# Reading the interface of a minibinder on a STAS-like domain

The surface that the binder covered combined exposed loops with neighbouring helices, offering backbone groups, hydrophobic side chains and charges of both signs. It belonged to a STAS-like domain-containing protein from Aliarcobacter skirrowii.

Target sequence: MKIDIKEVIQRPQATVRTDGVKVYEAIEKLLDNKEKVEVDFSKITMVVSSFLNAAIGKLYGKYDEQFINENVKMIGLCEDDMELLNDIVIPNAKSFFENQNRIEKIEKNILGE

Starting 63-residue binder: MSAREELIAELQRYARAQAERPSDPDADLTPEEARAIFEEAARLGITYREVQGYLLPLGPEAP

Predicted structure:
């Protein structure tokens, strides 16, 4: 199943974090419905790392990396943006969610949750 | 502070605001703001990868 990002966010610039959340929600819906997903950036003229973090990085808080690798494919990203995604955005998101789980566990213990 | 250092500080302010207030639309980087940032970064010789790294809310250089 293909997600046309320009159709989802209604502009060719993928910069706004809340637009990234819309893309995340579209991916999430398909994955939860057992669909493989192609995320199509071919109509996008500008990408910002905060958008990629909200749209793609956020998946690493809900799904295992192996599951994402098997079920989500990026298409239409230029080499610089694919490197940005793979070498910076995704590693940082994985680290973020690992640290967030640790913080939430500490907060529950302090607050008696 | 040099123009380069000022831009880096601005990028880090966006990233910090998004990390601290992830649901706040005022922390978003609009297309117009992003275009202006990339144009100024190019003029100042800051690479695309560097700019994008500074803009990431929990990037390797996070506080």
């Amino acid at each position: 199943m293909k997600i046309d990002i320009k159709e989802v966010i209604q502009r060719p610039q993928a910069t706004v974090r809340t637009d990234g959340v819309k893309v995340y929600e579209a991916i999430e819906k398909l994955l939860d419905n057992k669909e493989k997903v192609e995320v199509d950036f071919s109509k996008i003229t500008m990408v910002v790392s905060s958008f990629l973090n909200a749209a793609i990085g956020k998946l690493y808080g809900k799904y295992d990396e192996q599951f994402i690798n098997e079920n989500v494919k990026m298409i239409g990203l230029c080499e610089d943006d694919m490197e940005l995604l793979n070498d910076i955005v995704i590693p940082n998101a994985k680290s973020f969610f690992e640290n967030q789980n640790r913080i939430e566990k500490i907060e529950k213990n302090i607050l008696g949750e | 502070m040099s123009a380069r250092e000022e831009l880096i500080a601005e990028l880090q302010r966006y990233a910090r605001a998004q990390a601290e207030r992830p649901s706040d639309p005022d922390a978003d980087l609009t297309p117009e703001e992003a275009r202006a940032i990339f144009e100024e970064a190019a003029r100042l010789g800051i690479t695309y990868r560097e700019v994008q790294g500074y803009l990431l809310p929990l990037g390797p250089e996070a506080p």

All structures and binding effects here came from computation, with no measurement behind them. Each variant was built on the best design so far, the incumbent, and compared with it. Residues belong to the binder unless marked as the target's.

## 1. p.Asp24Val

We began with Asp24, a loop residue with no lasting target contact. The predicted effect of valine was strongly negative. It made no steady contact either, so the interface offered no explanation, although a branched hydrophobic residue may have disturbed the loop's shape.

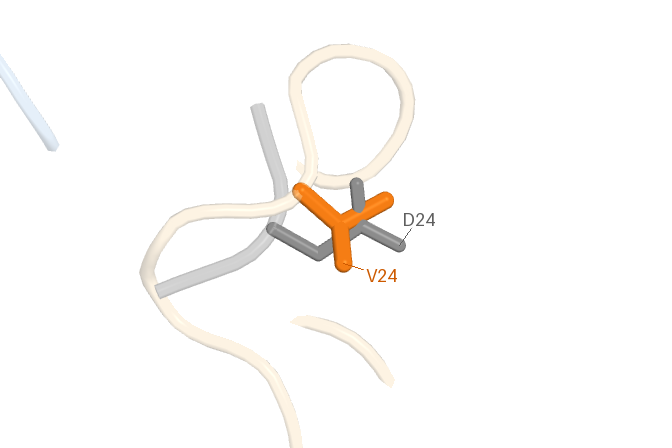
The p.Asp24Val site, with the old side chain gray and the new one orange; target residues, blue in these close-ups, are too distant to appear. These views use one predicted model apiece and draw its polar contacts as dashes; the text follows the consensus of the predictions, so the two can differ.

## 2. p.Asp28Pro + p.Ala34Gly + p.Arg35Tyr + p.Tyr48Phe

Loop residue Asp28 lay against target Val16 and hydrogen-bonded to target Arg17 and Thr18. In helix 2, Ala34 met target Thr15 and Arg35 grazed target Met46. Tyr48, in helix 3, rested on target Asp80 and Asp81, bonding to the latter and to the target's Val47 backbone.

Together, the replacements had a large negative predicted effect, and no reliable pose emerged. Removing the carboxylate at 28 and the hydroxyl at 48 plausibly cost hydrogen bonds, but neither loss was isolated.

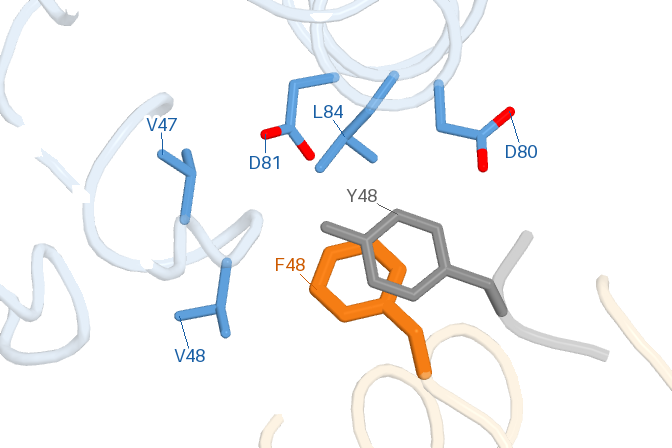
The p.Tyr48Phe site with target Val47, Asp80 and Asp81.

## 3. p.Leu58Glu

Leu58, in the tail after helix 3, only brushed target Asn92 and Phe96. With glutamate, the predicted effect was neutral, and the incumbent stayed. Glu58 hydrogen-bonded through its backbone to target Asn92, but a new bond did not guarantee a better design.

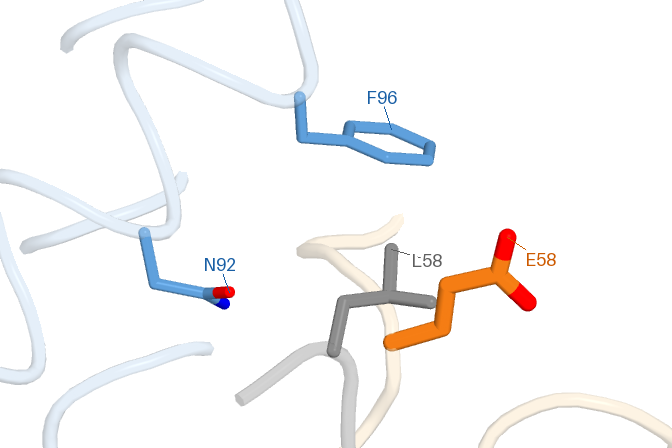
The p.Leu58Glu site with target Asn92 and Phe96.

## 4. p.Leu29Tyr + p.Ala34Tyr + p.Arg35Leu + p.Leu56Met

Loop residue Leu29 touched target Val48 and made a backbone bond to target Thr15. Ala34 and Arg35 faced target Thr15 and Met46. Leu56, just past helix 3, nestled among target Ser49, Asn53, Ile88, Val89 and Asn92, with a backbone bond to that serine.

Here the predicted effect was plainly negative. Tyr34 and Leu35 added packing on target Met46, and Met56 kept leucine's neighbours, but the backbone bonds from 29 and 56 disappeared. The added bulk may have displaced the binder.

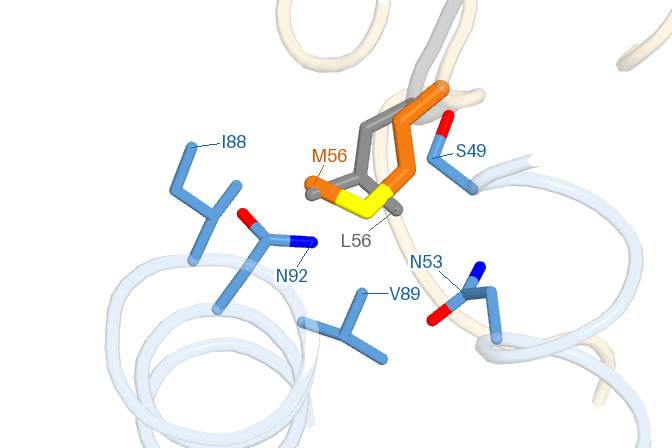
The p.Leu56Met site with target Ser49, Asn53, Ile88, Val89 and Asn92.

## 5. p.Asp28Thr + p.Tyr48Arg + p.Gly53Phe + p.Leu58Tyr

Asp28 and Tyr48 held the hydrogen bonds we met earlier. Gly53, in helix 3, had no steady partner, and Leu58 skimmed target Asn92 and Phe96.

A strongly negative predicted effect followed, without a trustworthy pose. Arginine might have seemed suited to target Asp80 and Asp81, but it could not reproduce tyrosine's geometry. The other replacements could equally have been responsible.

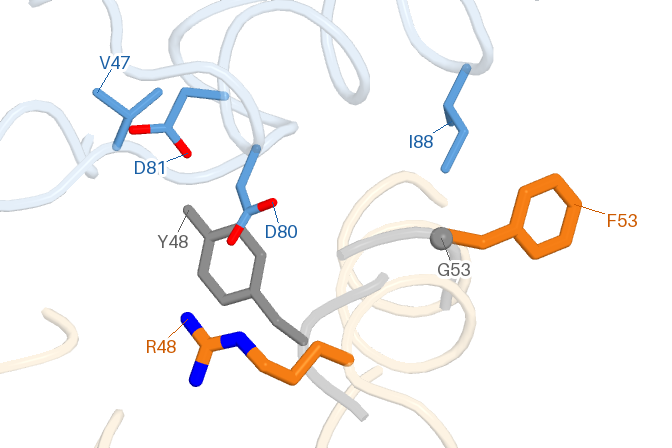
The p.Tyr48Arg + p.Gly53Phe sites with target Val47, Asp80, Asp81 and Ile88.

## 6. p.Pro31Arg

Pro31 sat at the start of helix 2, against target Gln13. Arginine's predicted effect was negative by a wide margin. It kept that contact, while Phe38 lost its packing on target Met46. Proline may have helped set the helix in place, and a positive charge near target Arg11 may have been unwelcome.

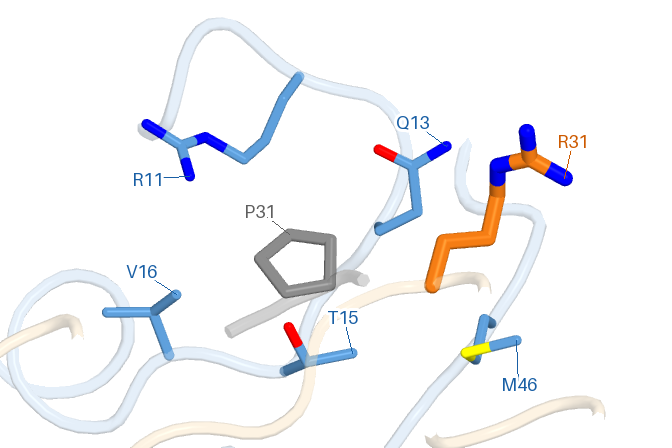
The p.Pro31Arg site with target Arg11, Gln13, Thr15 and Met46.

## 7. p.Asp26Ser

Asp26 was another loop residue without a steady partner. The predicted effect was clearly positive, and this variant became the incumbent.

Ser26 made no lasting contact itself. However, the backbones of Gln18, Arg21 and Asp24 gained bonds to target Arg17, while Pro22 lost its own. Asp28 also lost its bond to target Thr18, and Leu29 its packing on target Val48. Serine probably acted indirectly, letting the loop settle differently around the target's arginine.

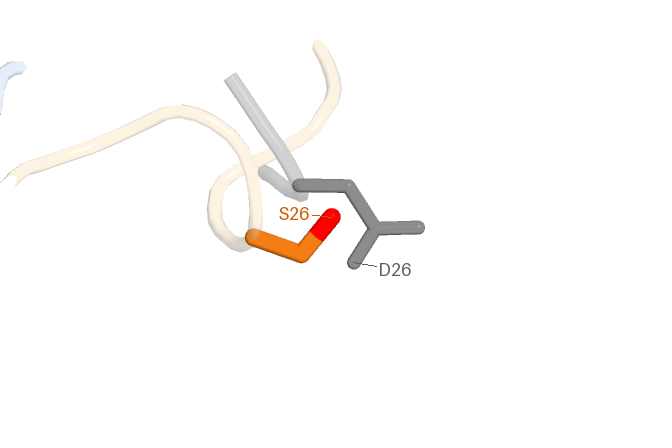
The p.Asp26Ser site, with no target residue near enough to draw.

## 8. p.Gln18Arg + p.Phe38Met + p.Leu55Phe + p.Glu61Asp

Gln18, in helix 1, engaged target Arg17, as did Glu61 through a salt bridge from the tail. Phe38, in helix 2, leaned on target Met46, and Leu55, in helix 3, grazed target Val48, Ser49 and Ser50.

The combination had a strongly negative predicted effect. Met38 kept its contact and Phe55 met target Val48, but Arg18 put a positive charge beside target Arg17 and Asp61 lost the bridge. Repulsion was a plausible, unisolated cause.

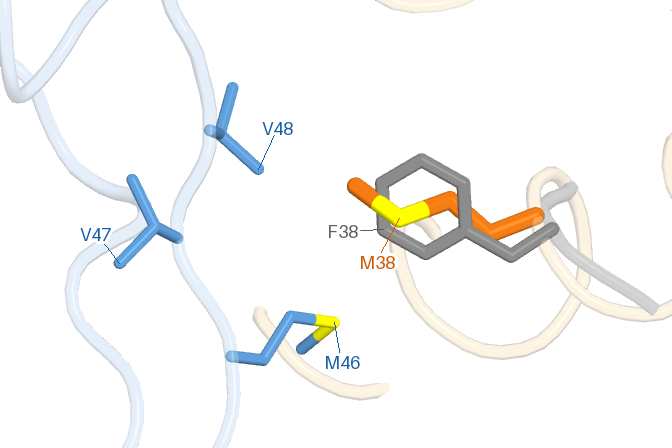
The p.Phe38Met site with target Met46, Val47 and Val48.

## 9. p.Arg21His

Loop residue Arg21 bonded to target Arg17 through its backbone. Histidine was neutral in predicted effect and was not kept. It made only glancing contact, and the Glu61 salt bridge vanished too, suggesting that neither interaction was essential.

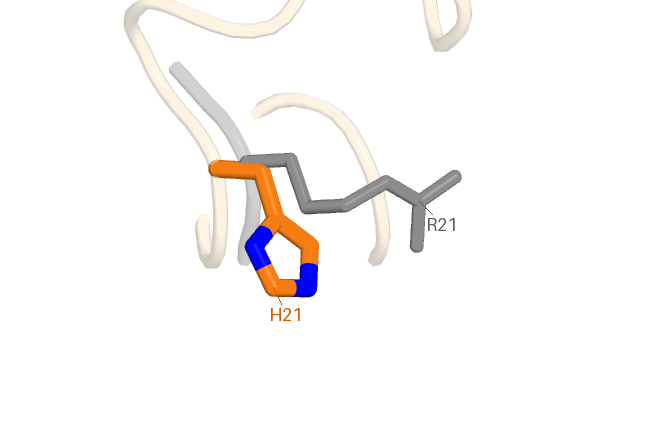
The p.Arg21His site, with no target residue within drawing range.

## 10. p.Ala27Val

Ala27 lay in the same loop, just reaching target Arg17. The predicted effect was negligible, leaving the incumbent in place. Valine remained peripheral, which probably explained the tolerance, although Pro22 regained its bond to target Arg17 and Leu29 its packing on target Val48.

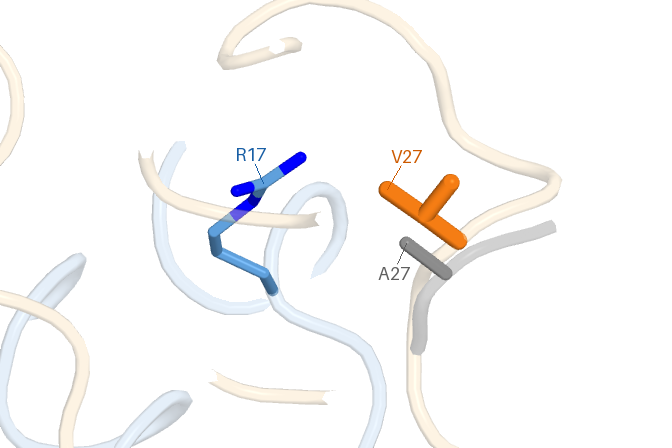
The p.Ala27Val site with target Arg17.

## 11. p.Ala62Leu

Near the binder's C-terminus, Ala62 brushed target Lys58. Leucine gave a neutral predicted effect and was set aside. It grazed target Arg17 instead, while Arg21 and Glu61 lost their bonds there. The tail seemed able to shift at little cost.

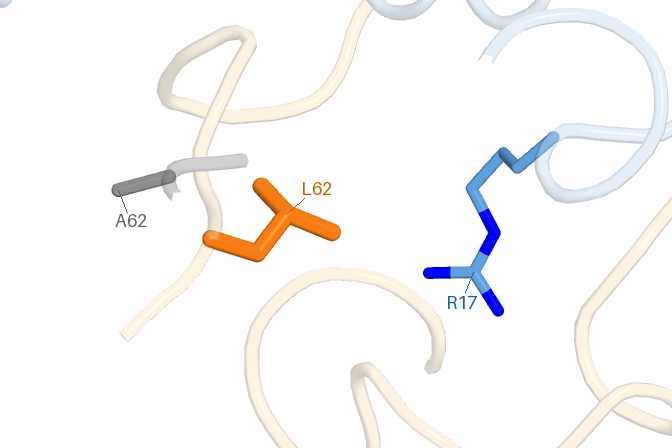
The p.Ala62Leu site with target Arg17, the old binder laid onto the new pose.

## 12. p.Glu5Asp

Glu5, in helix 1, had no steady contact with the target. The predicted effect of shortening it was neutral, so the incumbent stood. Asp5 stayed unengaged, and the Glu61 bridge again disappeared without evident penalty.

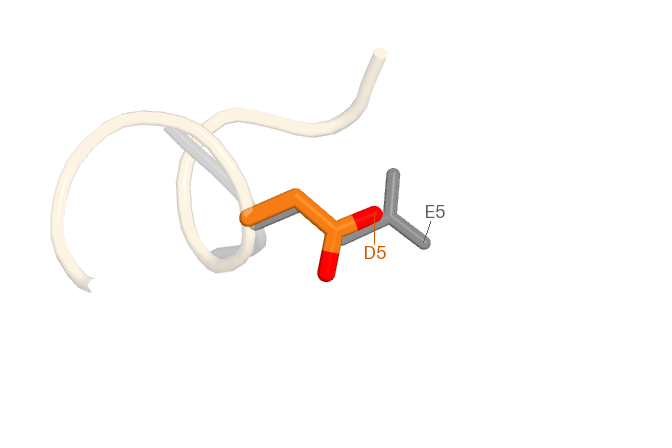
The p.Glu5Asp site, too far from the target for any of its residues to appear.

## 13. p.Asp24Arg + p.Tyr48Asn + p.Leu56Ile + p.Ala62Leu

Asp24 now made a backbone bond to target Arg17. Tyr48 lay on target Asp80 and Asp81, Leu56 on target Ser49, Asn53 and Asn92, and Ala62 near target Lys58.

The predicted effect was heavily negative, and the binder could not be placed with confidence. Leu62 had been tolerated alone, so suspicion fell on the charge reversal at 24, the lost ring at 48 and the altered branching at 56.

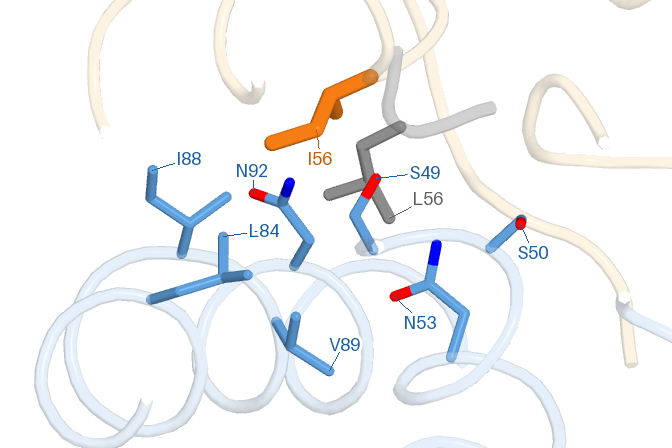
The p.Leu56Ile site with target Ser49, Asn53, Ile88, Val89 and Asn92.

## 14. p.Ala19Ser + p.Ala27Val + p.Leu58Glu + p.Ala62Leu

Ala19, in helix 1, had no steady partner. Ala27, Leu58 and Ala62 lightly touched target Arg17, Phe96 and Lys58, respectively.

This set had a clearly positive predicted effect and became the incumbent, retaining Ser26. Glu58 made its backbone bond to target Asn92, Asp28 bonded to the target's Thr18 backbone, and the Pro22 and Leu29 contacts returned, though the Glu61 bridge was lost. Ser19 stayed unengaged, and Val27 and Leu62 peripheral.

Three of these replacements had been neutral singly, but serine at 19 was never tried alone. The gain could have come from it or from the combination.

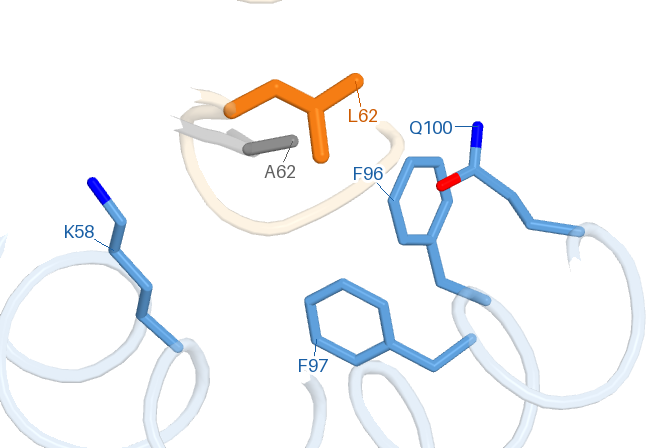
The p.Ala62Leu site with target Lys58, Phe96, Phe97 and Gln100.

## 15. p.Arg49Tyr

Arg49, in helix 3, formed a salt bridge with target Asp87 and lay against target Ile88. For tyrosine, the predicted effect was strongly negative.

Tyr49 found hydrogen bonds to target Asp80 and Glu83 and packed against target Glu83, Leu84 and Ile88. Yet the bridge was gone, as was the bond from Tyr48 to target Val47. On this acidic patch, positive charge apparently mattered more than extra contacts.

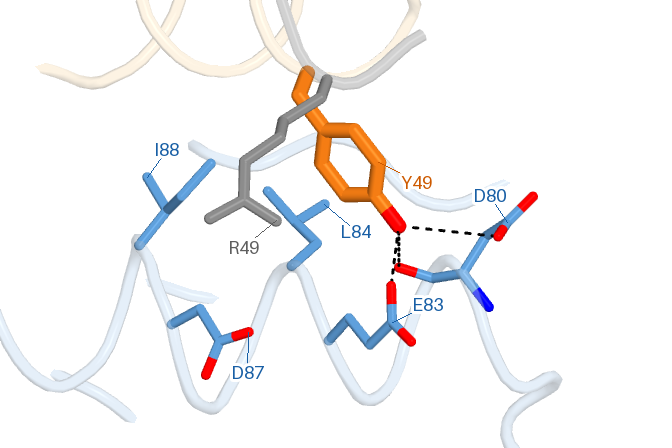
The p.Arg49Tyr site with target Asp80, Glu83, Leu84, Asp87 and Ile88.

## 16. p.Leu29Phe

Leu29 again bonded to target Thr15 and rested on target Val48. Phenylalanine brought a large negative predicted effect. It preserved both contacts, but Asp28 lost its bond to target Thr18 and Tyr48 its bond to target Val47. The ring may have been too bulky, a reading consistent with the earlier tyrosine.

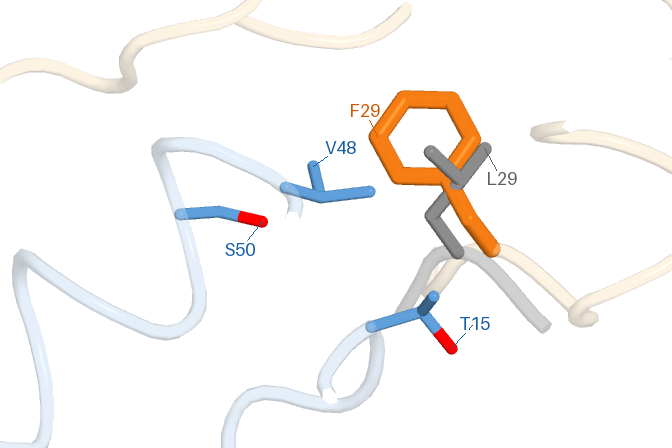
The p.Leu29Phe site with target Thr15, Val48 and Ser50.

## 17. p.Arg21Glu + p.Ala34Gly + p.Glu58Asp + p.Leu62Val

Arg21 and Leu62 grazed target Arg17 and Lys58, respectively. Ala34 sat on target Thr15, and Glu58 bonded to target Asn92.

Their joint predicted effect was strongly negative. Glu21 gained a backbone bond to target Arg17 and Val62 brushed target Phe97, but Gly34 left target Thr15, and the bonds from 58 and Gly59 to target Asn92 and Asn53 disappeared. Both helix 2 and the tail may have loosened.

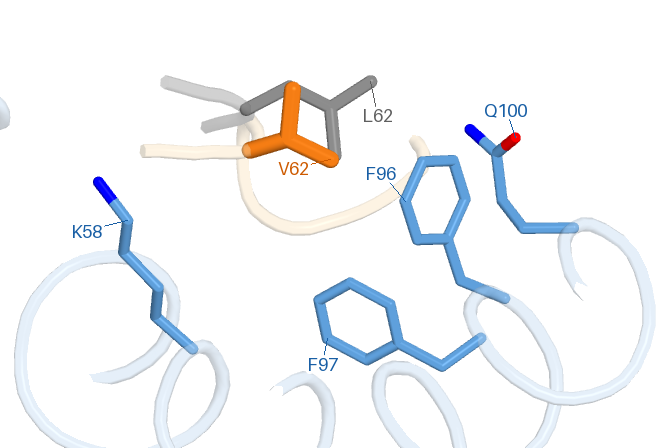
The p.Leu62Val site with target Lys58, Phe96, Phe97 and Gln100.

## 18. p.Val27Arg + p.Arg49Asp + p.Gln52Val + p.Pro63Lys

Val27 and terminal Pro63 skimmed target Arg17 and Lys58, respectively, while Arg49 paired with target Asp87. Gln52, in helix 3, bonded to the target's backbone at Val47 and Ser49 and touched target Val48 and Leu84.

The predicted effect was severely negative, with no dependable pose. Valine could not supply glutamine's side-chain bonds, and each other replacement risked bringing like charges together, though their shares remained unknown.

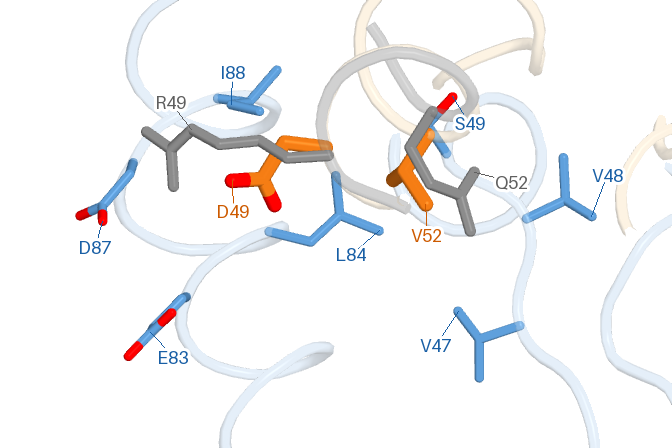
The p.Gln52Val + p.Arg49Asp sites with target Val47, Ser49, Leu84 and Asp87, the variant laid onto the earlier design's pose.

## What the predictions favored

Variant 14 was the overall best, with a confidently modelled interface and a large positive predicted effect relative to the start. It carried p.Ala19Ser + p.Asp26Ser + p.Ala27Val + p.Leu58Glu + p.Ala62Leu.

Final sequence: MSAREELIAELQRYARAQSERPSDPSVDLTPEEARAIFEEAARLGITYREVQGYLLPEGPELP

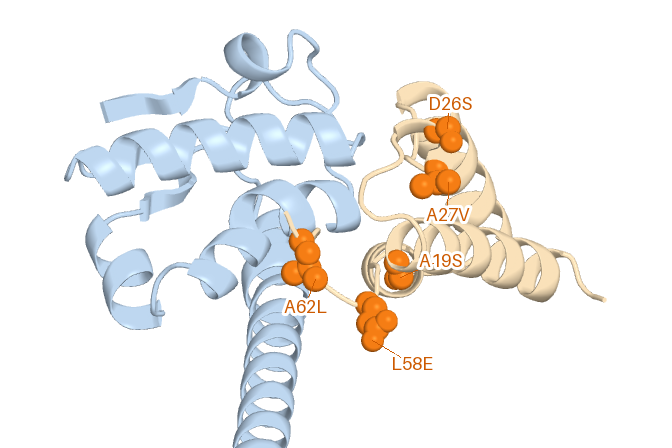
The whole final complex, with the target pale blue, the binder pale orange and side chains that differ from the start as orange spheres.

The predictions favored keeping the central contacts and adjusting their surroundings. Helix 3 offered Tyr48 as a hydrogen-bonding ring at target Asp81, Arg49 as a positive charge for target Asp87, and Gln52 as an amide for the target's exposed backbone. Leu29, Ala34 and Phe38 supplied nonpolar packing across target Thr15, Met46 and Val48, and Leu56 did so at target Ile88 and Val89. Of these, only 29 and 49 were tested singly.

Around target Arg17, the preferred arrangement was an acidic Asp28 and backbone bonds from Gln18, Pro22 and Asp24, with serine at 26 and proline retained at 31. The tail bonded through its backbone to target Asn53 and Asn92 and laid Pro60 on target Phe96 and Phe97.

The predictions argued against an aromatic ring at 29, valine at 24, arginine at 31 and giving up the charge at 49. More tentatively, they discouraged adding positive charge beside target Arg17 or stripping the hydrogen-bonding groups from 28, 48 and 52.